The starting design is a 63-residue minibinder that lays two helices against the metallopeptidase ImmA from Clostridia, on a patch of strands and neighbouring loops. All structures and binding effects described here are inferred by computation, not observed in experiments.

Target sequence: MNRRIKRIIAYYKRKLGTNDPLKIAQYLKIQVYFCPLGNIAGNYVYIRRVKWIFVNSDIEDDVFRQIVLAHELGHAILHPKENCAFMAHQTLLLTSRIERQANMFAAHLLISDDLLRNFSDFTHSQFCDCTGYPEELLNLRLIEQ

Starting design: QSEKERKIEQLEELIEEFERAIERLEDIDDLSDDEKEQLEIYRAIIRAVRRMVEQYERELEEQ

Predicted structure:
């Protein structure tokens, strides 16, 4: 899984010159909306051959909002035809695997090799304080280096 | 057709698909926690999309 994720991210970096999840989504013709969603951070759906990403506009933290978008983009790329409504009655283990893979995608997309090199002298806590990323995301990025 | 009329049609189709998904979930007797969360997500999205349709419709009337 990590090798596939790394190849996908490297492809968009070469093709688009960016790791910005919004620009990648736009290139893929994914419909992205920032709208009030209450306590829901975001969602990905595939309906009538159109990919939709919804991100809660009430999220005040710009970094966390980026993480949510990158997570949903991970679903759009890794699990393109999986909807939560069509996943009714699926086992918790499958749902956890899919969510873990989306989190791994977000970690690798947002925490690039260049970013890690720029903070190579920092502790994990110092890295997270400076970047605003939670330590859990950094830990996911560092698994299977 | 104007770009706004095209967008309204797309959003209305999206609402219909979410309404069908909601109906399927509501027919399940004992929803899991994941299914309950998804139902709330779909309801929140429909509310947001309906507001977007209303905004586009107001903008068309002001042309």
């Amino acid at each position: 899984m990590n090798r596939r994720i790394k190849r996908i991210i490297a492809y968009y970096k070469r093709k688009l010159g960016t790791n910005d999840p919004l620009k990648i989504a736009q290139y893929l013709k994914i419909q992205v909306y920032f709208c009030p969603l209450g306590n829901i951070a975001g969602n990905y759906v595939y309906i009538r051959r159109v990919k939709w990403i919804f991100v809660n506009s009430d999220i005040e933290d710009d970094v966390f909002r980026q993480i949510v978008l990158a997570h949903e983009l991970g679903h759009a790329i890794l699990h393109p035809k999986e909807n939560c409504a069509f996943m009714a009655h699926q086992t918790l283990l499958l749902t956890s695997r899919i969510e873990r893979q989306a989190n791994m995608f977000a970690a690798h997309l947002l925490i690039s090799d260049d970013l890690l090199r720029n903070f190579s002298d920092f502790t994990h806590s110092q890295f997270c304080d400076c970047t605003g990323y939670p330590e859990e995301l950094l830990n996911l990025r560092l698994i299977e280096q | 057709q104007s770009e706004k009329e095209r967008k309204i049609e797309q959003l209305e189709e999206l609402i219909e698909e979410f309404e069908r998904a909601i109906e399927r979930l509501e027919d399940i007797d004992d929803l899991s926690d994941d299914e309950k969360e998804q139902l709330e997500i779909y309801r929140a999205i429909i509310r947001a999309v309906r507001r977007m349709v209303e905004q586009y419709e107001r903008e068309l009337e002001e042309q």

On the binder's first helix, Leu11, Leu14 and Phe18 cover the target's Trp52, Phe54, Val45 and Ile47. Binder Lys7 hydrogen-bonds to target Gln31 and Tyr33, and binder Glu17 forms a salt bridge with target Arg48. On the second helix, Ile41, Ala44, Ile45, Ala48, Val49 and Met52 run from the target's Ile40 and Leu37 across to its Tyr33. Each new design is compared with the best so far, called the working design.

## Design 1: I45M

The I45M variant is examined for binding to the target, and the predicted result is a gain over the starting design. Binder Ile45, on the second helix, rests against target Asn43 and Phe54. Methionine keeps both and also reaches target Leu37, although binder Ala44 and Ala48 lose their contacts with Leu37 and Cys35, respectively. The longer, flexible chain probably spans this surface better. I45M enters the working design.

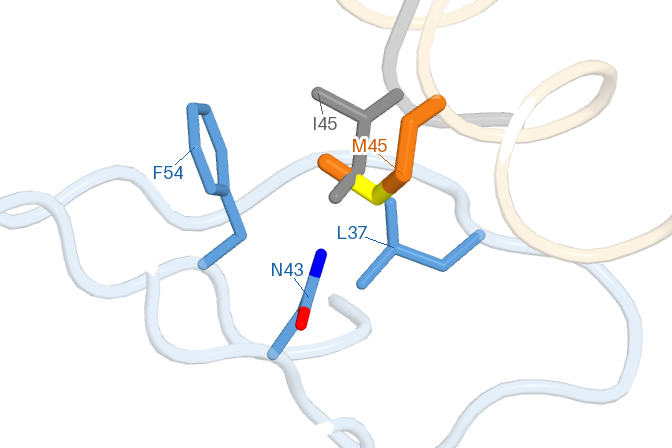
I45M near target Leu37, Asn43 and Phe54, with the old side chain gray, the new one orange and target residues blue. Throughout, dashed lines are the polar contacts of just the one model drawn; a bond that most other predictions lack is treated as absent in the text.

## Design 2: F18Q

Following F18Q, the binder is expected to bind less tightly. Phe18, on the first helix, covers target Val45, whereas the glutamine variant cannot be placed reliably on the target. A polar amide is probably a poor substitute for an aromatic ring against this nonpolar surface. Phe18 stays.

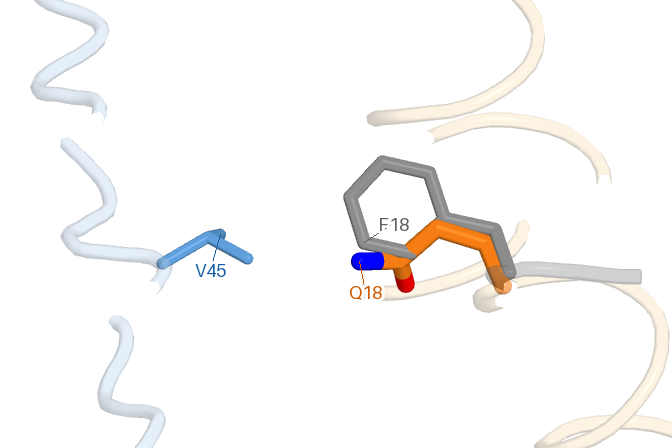
F18Q beside target Val45.

## Design 3: V49M

With V49M, the binder appears in the model to bind less tightly. Val49, on the second helix, sits against target Phe54, and methionine there leaves the binding arrangement uncertain. Both side chains are nonpolar, so size or shape may be the problem, though there are no dependable new contacts to confirm this. Valine is kept.

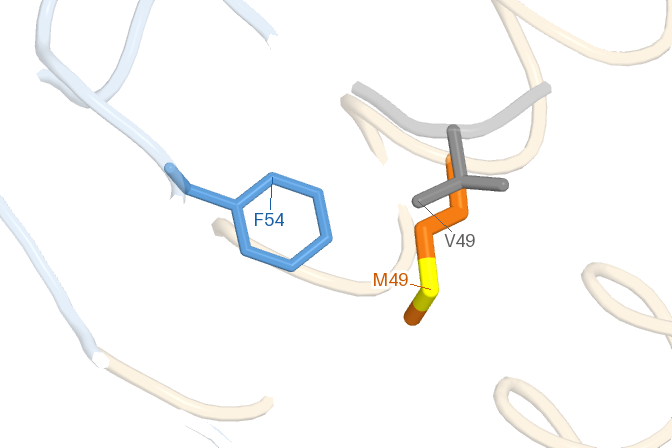
V49M beside target Phe54.

## Design 4: M52V

For M52V, the computed result is a gain in binding over the working design. Binder Met52 touches target Tyr33, Cys35 and Phe54. Valine gives up Phe54, but binder Tyr56, one helical turn along, now lies against target Tyr33 and hydrogen-bonds to it. The shorter side chain may let this end of the second helix settle closer. M52V is carried forward.

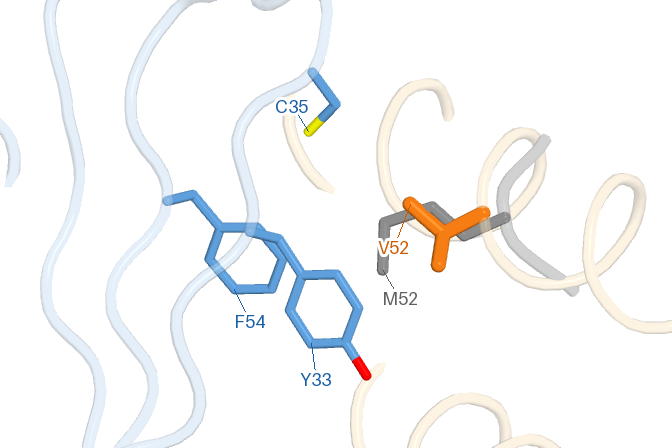
M52V among target Tyr33, Cys35 and Phe54.

## Design 5: L14R

Following L14R, predicted binding is far weaker. Leu14, on the first helix, nestles among target Ile47, Trp52 and Phe54, and no trustworthy complex emerges with arginine. Burying a charge among these hydrophobic groups would mean stripping away its water with little in return, a likely reason for so large a loss. Leu14 remains.

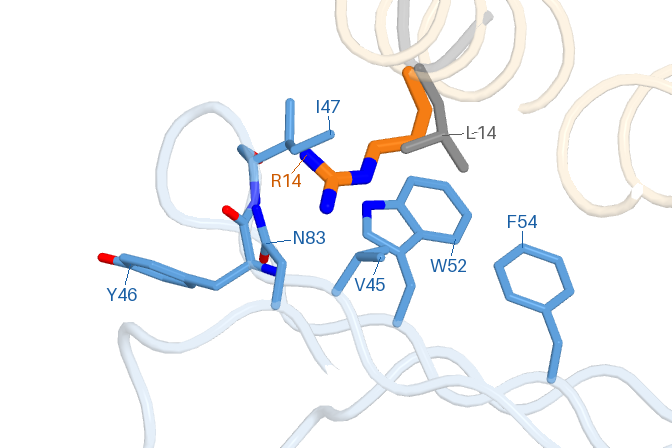
L14R, with the variant laid onto the earlier design's pose, near target Val45, Ile47, Trp52 and Phe54.

## Design 6: E17Y

With E17Y, the binder is predicted to bind about as tightly as the working design. Binder Glu17 leans on target Ile47 and pairs with the charge of target Arg48. Tyrosine keeps the Ile47 contact and trades the salt bridge for a hydrogen bond to target Asn83, so one polar interaction seems to compensate for the other. The working design keeps glutamate.

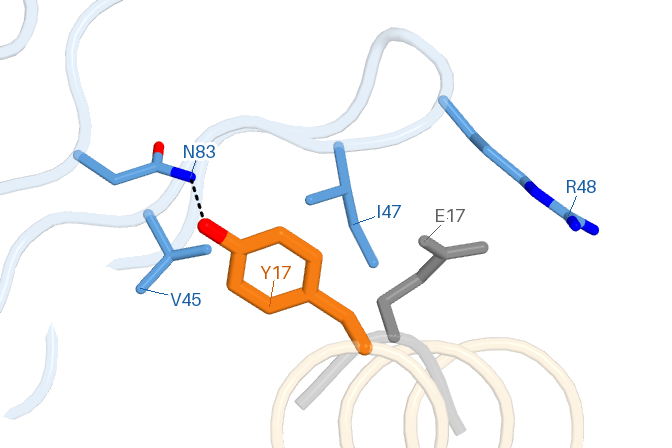
E17Y near target Val45, Ile47, Arg48 and Asn83.

## Design 7: Q10M+I41N

When Q10M+I41N is examined, the outcome is a predicted loss of binding. On the first helix, Met10 adds target Val50 to the Trp52 contact that glutamine makes. On the second, Asn41 keeps target Ile40 but exchanges isoleucine's contacts with Ala85 and Met87 for one with Phe86.

The binder also shifts: its Leu14 leaves target Trp52, its Glu17 loses the salt bridge to target Arg48, and its Arg20 moves away from that like charge. A polar residue at 41 could be unsettling the fit, but the two mutations cannot be separated here. Neither is adopted.

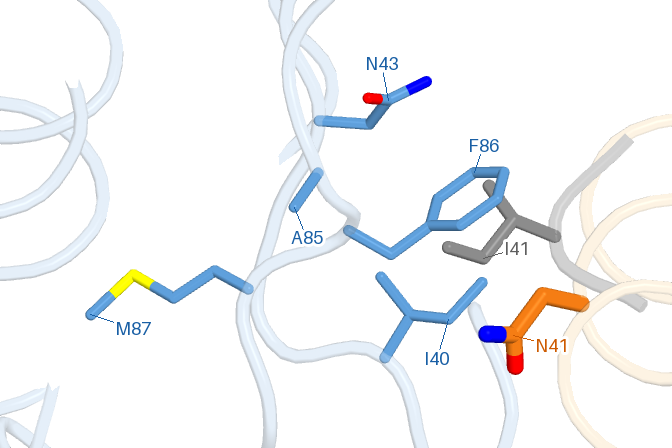
I41N near target Ile40, Asn43, Ala85, Phe86 and Met87.

## Design 8: E17L

Following E17L, the binder is expected to bind far less tightly. Leucine keeps the contact with target Ile47 and reaches target Phe86, as does binder Tyr42, but the salt bridge to Arg48 is gone. Unlike tyrosine, leucine offers no hydrogen bond in exchange. This suggests that position 17 needs a polar interaction more than extra nonpolar contact. Glu17 stays.

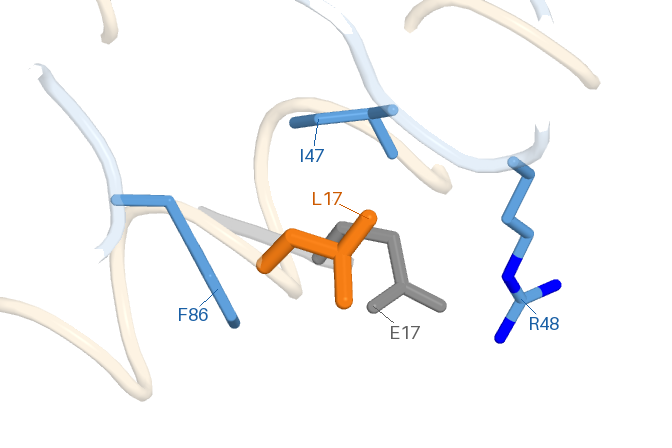
E17L near target Ile47, Arg48 and Phe86.

## Design 9: I41K+Y56R

With I41K+Y56R, modelled binding is weaker. Binder Lys41 keeps target Ile40 but loses Ala85 and Met87. Binder Arg56 only grazes target Tyr33, without the close contact and hydrogen bond that tyrosine provides. Both ends of the second helix's footprint lose contacts, so either mutation, or both, could be responsible. The pair is set aside.

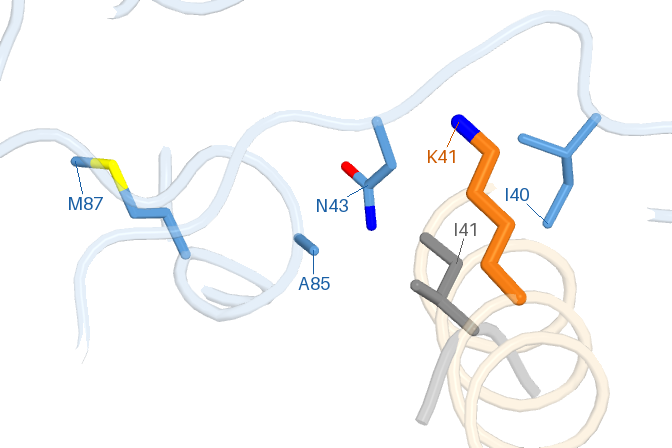
I41K near target Ile40, Asn43, Ala85 and Met87.

## Design 10: A44T

The A44T variant gives a predicted gain in binding over the working design. Binder Ala44 only just reaches Leu37 and Ile40 in the target's loop, whereas threonine sits firmly against both. Its slightly larger, branched side chain probably fills a gap that alanine leaves open. A44T joins the working design.

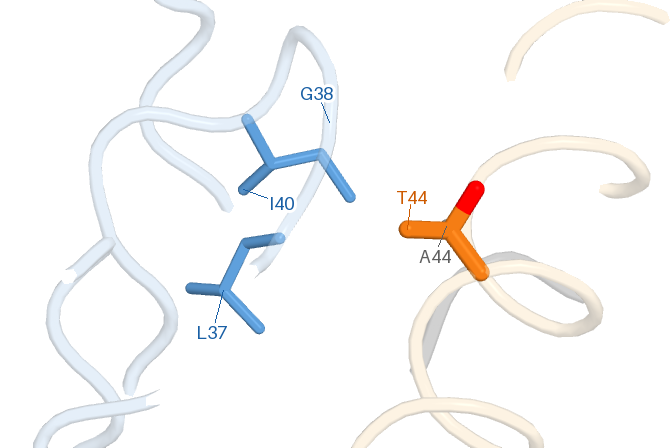
A44T beside target Leu37, Gly38 and Ile40.

## Design 11: Q10M+A48G

Following Q10M+A48G, the binder is predicted to bind more tightly. Binder Gln10 contacts target Trp52, and methionine extends this to Gln31 and Val50. Binder Gly48, like the alanine it replaces, merely brushes target Cys35, Pro36 and Leu37. The contacts point toward methionine, but neither mutation is tested alone, and Q10M also features in the predicted loss of design 7. Both are carried forward, with the credit undivided.

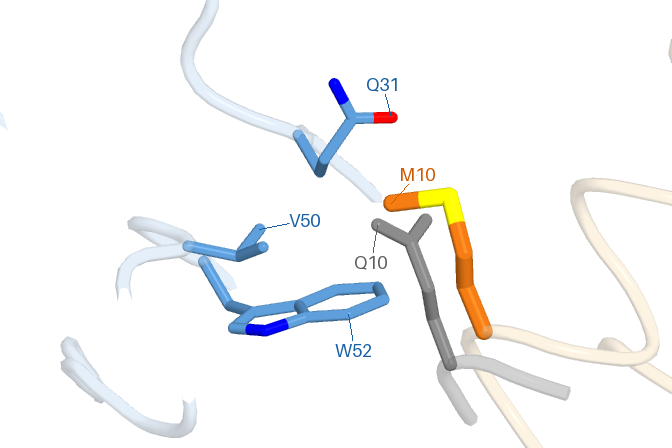
Q10M among target Gln31, Val50 and Trp52.

## Design 12: K7L

With K7L, the binder appears by computation to bind less tightly. Lys7, early in the first helix, hydrogen-bonds to target Gln31. Leucine's side chain cannot do this and makes only glancing contact with Gln31 and Tyr33, so it probably gives up a useful bond for very little. Lysine is retained.

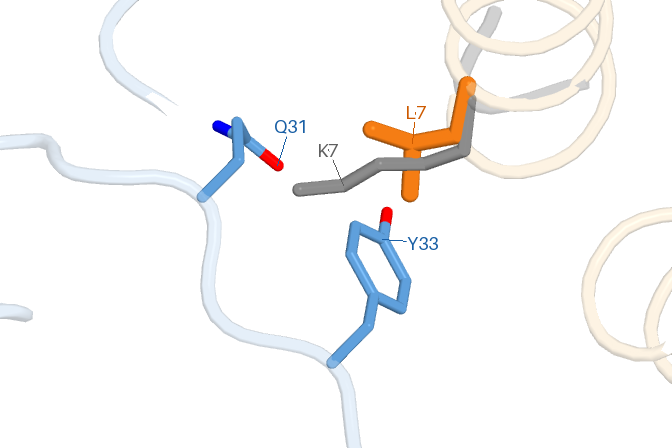
K7L near target Gln31 and Tyr33.

## Design 13: I41V

For I41V, predicted binding is roughly on a par with the working design. Binder Ile41 now contacts target Ile40 and Ala85, and valine keeps both. The two side chains are branched and nonpolar, and isoleucine's extra carbon seems to add little. Ile41 stays in place.

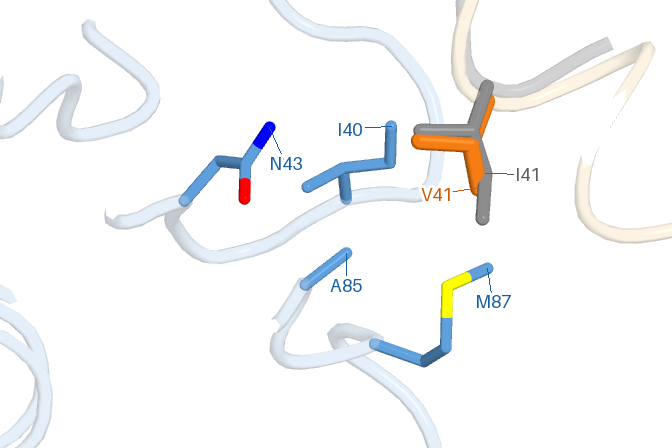
I41V near target Ile40, Asn43, Ala85 and Met87.

## Design 14: E17D

Following E17D, the binder is expected to bind about as tightly as the working design. Aspartate preserves the salt bridge to target Arg48 and the contact with Ile47, although it lies less snugly along Arg48 and binder Leu14 loses touch with Ile47. Together with designs 6 and 8, this suggests that a polar partnership matters more here than length. Glutamate is kept.

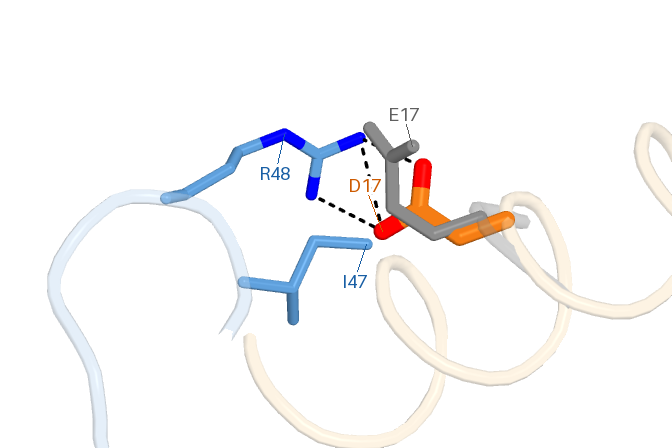
E17D beside target Ile47 and Arg48.

## Design 15: E13R

With E13R, the binder is modelled as binding less tightly. Glu13, on the first helix, also forms a salt bridge with target Arg48, and arginine replaces that attraction with a nearby like charge. Farther away, binder Ile41 moves from target Ala85 to Phe86, and binder Tyr56 loses its hydrogen bond to target Tyr33. Repulsion plausibly disturbs the wider fit. Glu13 remains.

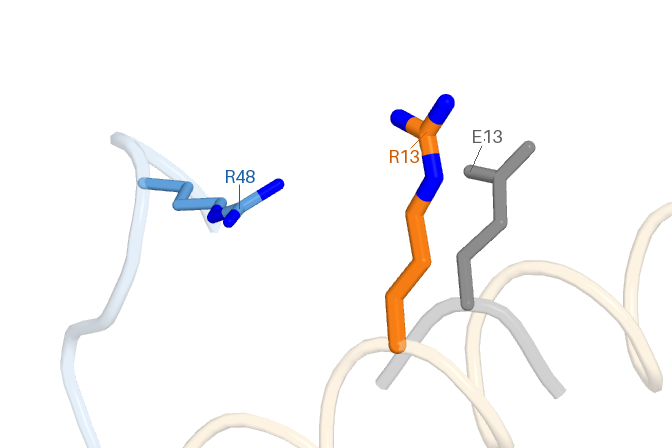
E13R beside target Arg48.

## Design 16: M10L

Examining M10L gives a predicted loss of binding relative to the working design. Binder Met10 spans target Gln31, Val50 and Trp52, while leucine holds only Trp52. Binder Phe18 and Ile41 also part from target Val45 and Ala85, respectively. Being nonpolar seems insufficient here, and methionine's unbranched reach probably matters. Met10 stays.

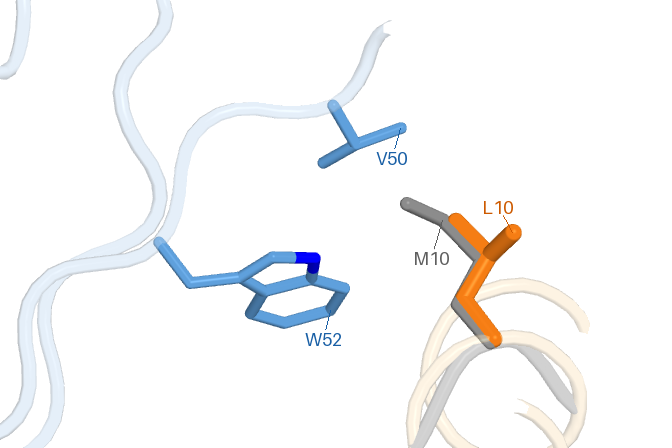
M10L near target Val50 and Trp52, with the old binder laid onto the new pose.

## Design 17: Y56L

Following Y56L, the binder is predicted to bind less tightly. Binder Leu56 scarcely meets target Tyr33 and has no hydroxyl to bond with it. On the first helix, Leu11, Leu14 and Phe18 lose contact with target Tyr33, Trp52 and Val45, respectively. Tyr56 may therefore help seat the whole binder, consistent with design 9, and it is kept.

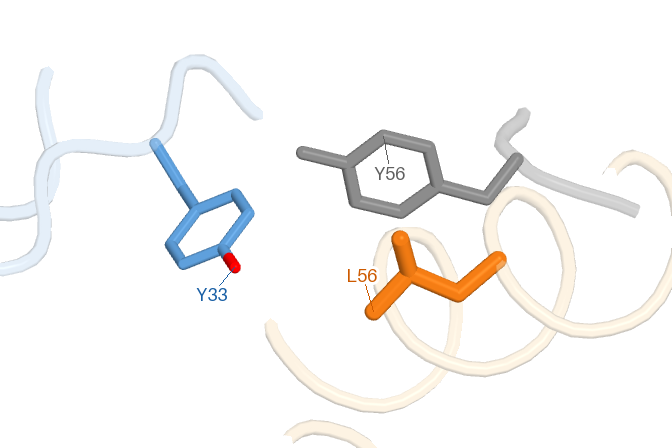
Y56L beside target Tyr33.

## What the target wants

The best design overall is design 11, which carries Q10M+A44T+I45M+A48G+M52V. It is predicted to bind far better than the starting design, and its interface is modelled with confidence.

Final design: QSEKERKIEMLEELIEEFERAIERLEDIDDLSDDEKEQLEIYRTMIRGVRRVVEQYERELEEQ

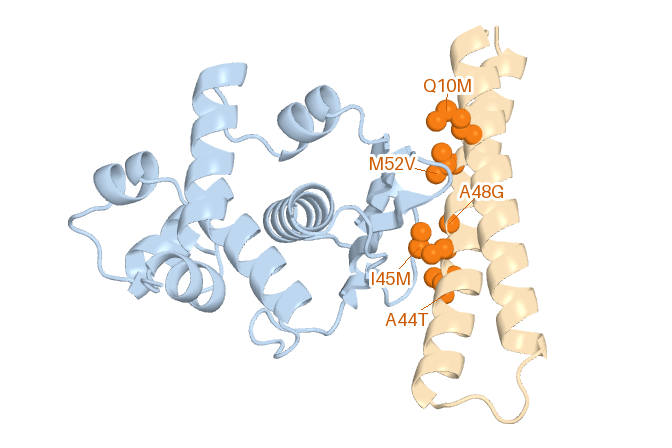
The final complex, with the target pale blue, the binder pale orange and side chains that differ from the start shown as orange spheres.

The predictions favor a hydrophobic centre, with binder Leu14 and Phe18 covering target Ile47, Trp52, Phe54 and Val45. Around it, shape matters. Methionine's reach suits binder positions 10 and 45, valine suits 49 and 52, threonine fills the space at 44, and isoleucine or valine serves at 41. Gly48 is accepted, but its own contribution is unknown.

At the edges, the predictions favor polar partners: binder Lys7 for target Gln31, binder Tyr56 for target Tyr33, and acidic residues at 13 and 17 for target Arg48. Tyrosine can stand in at 17, where it finds a different hydrogen bond.

They argue against a charge at binder position 14, a polar amide at 18, methionine at 49 or 52, and a positive charge at 13. Leucine is disfavored at 10, where it falls short, and at 7, 17 and 56, where it removes a hydrogen bond or salt bridge.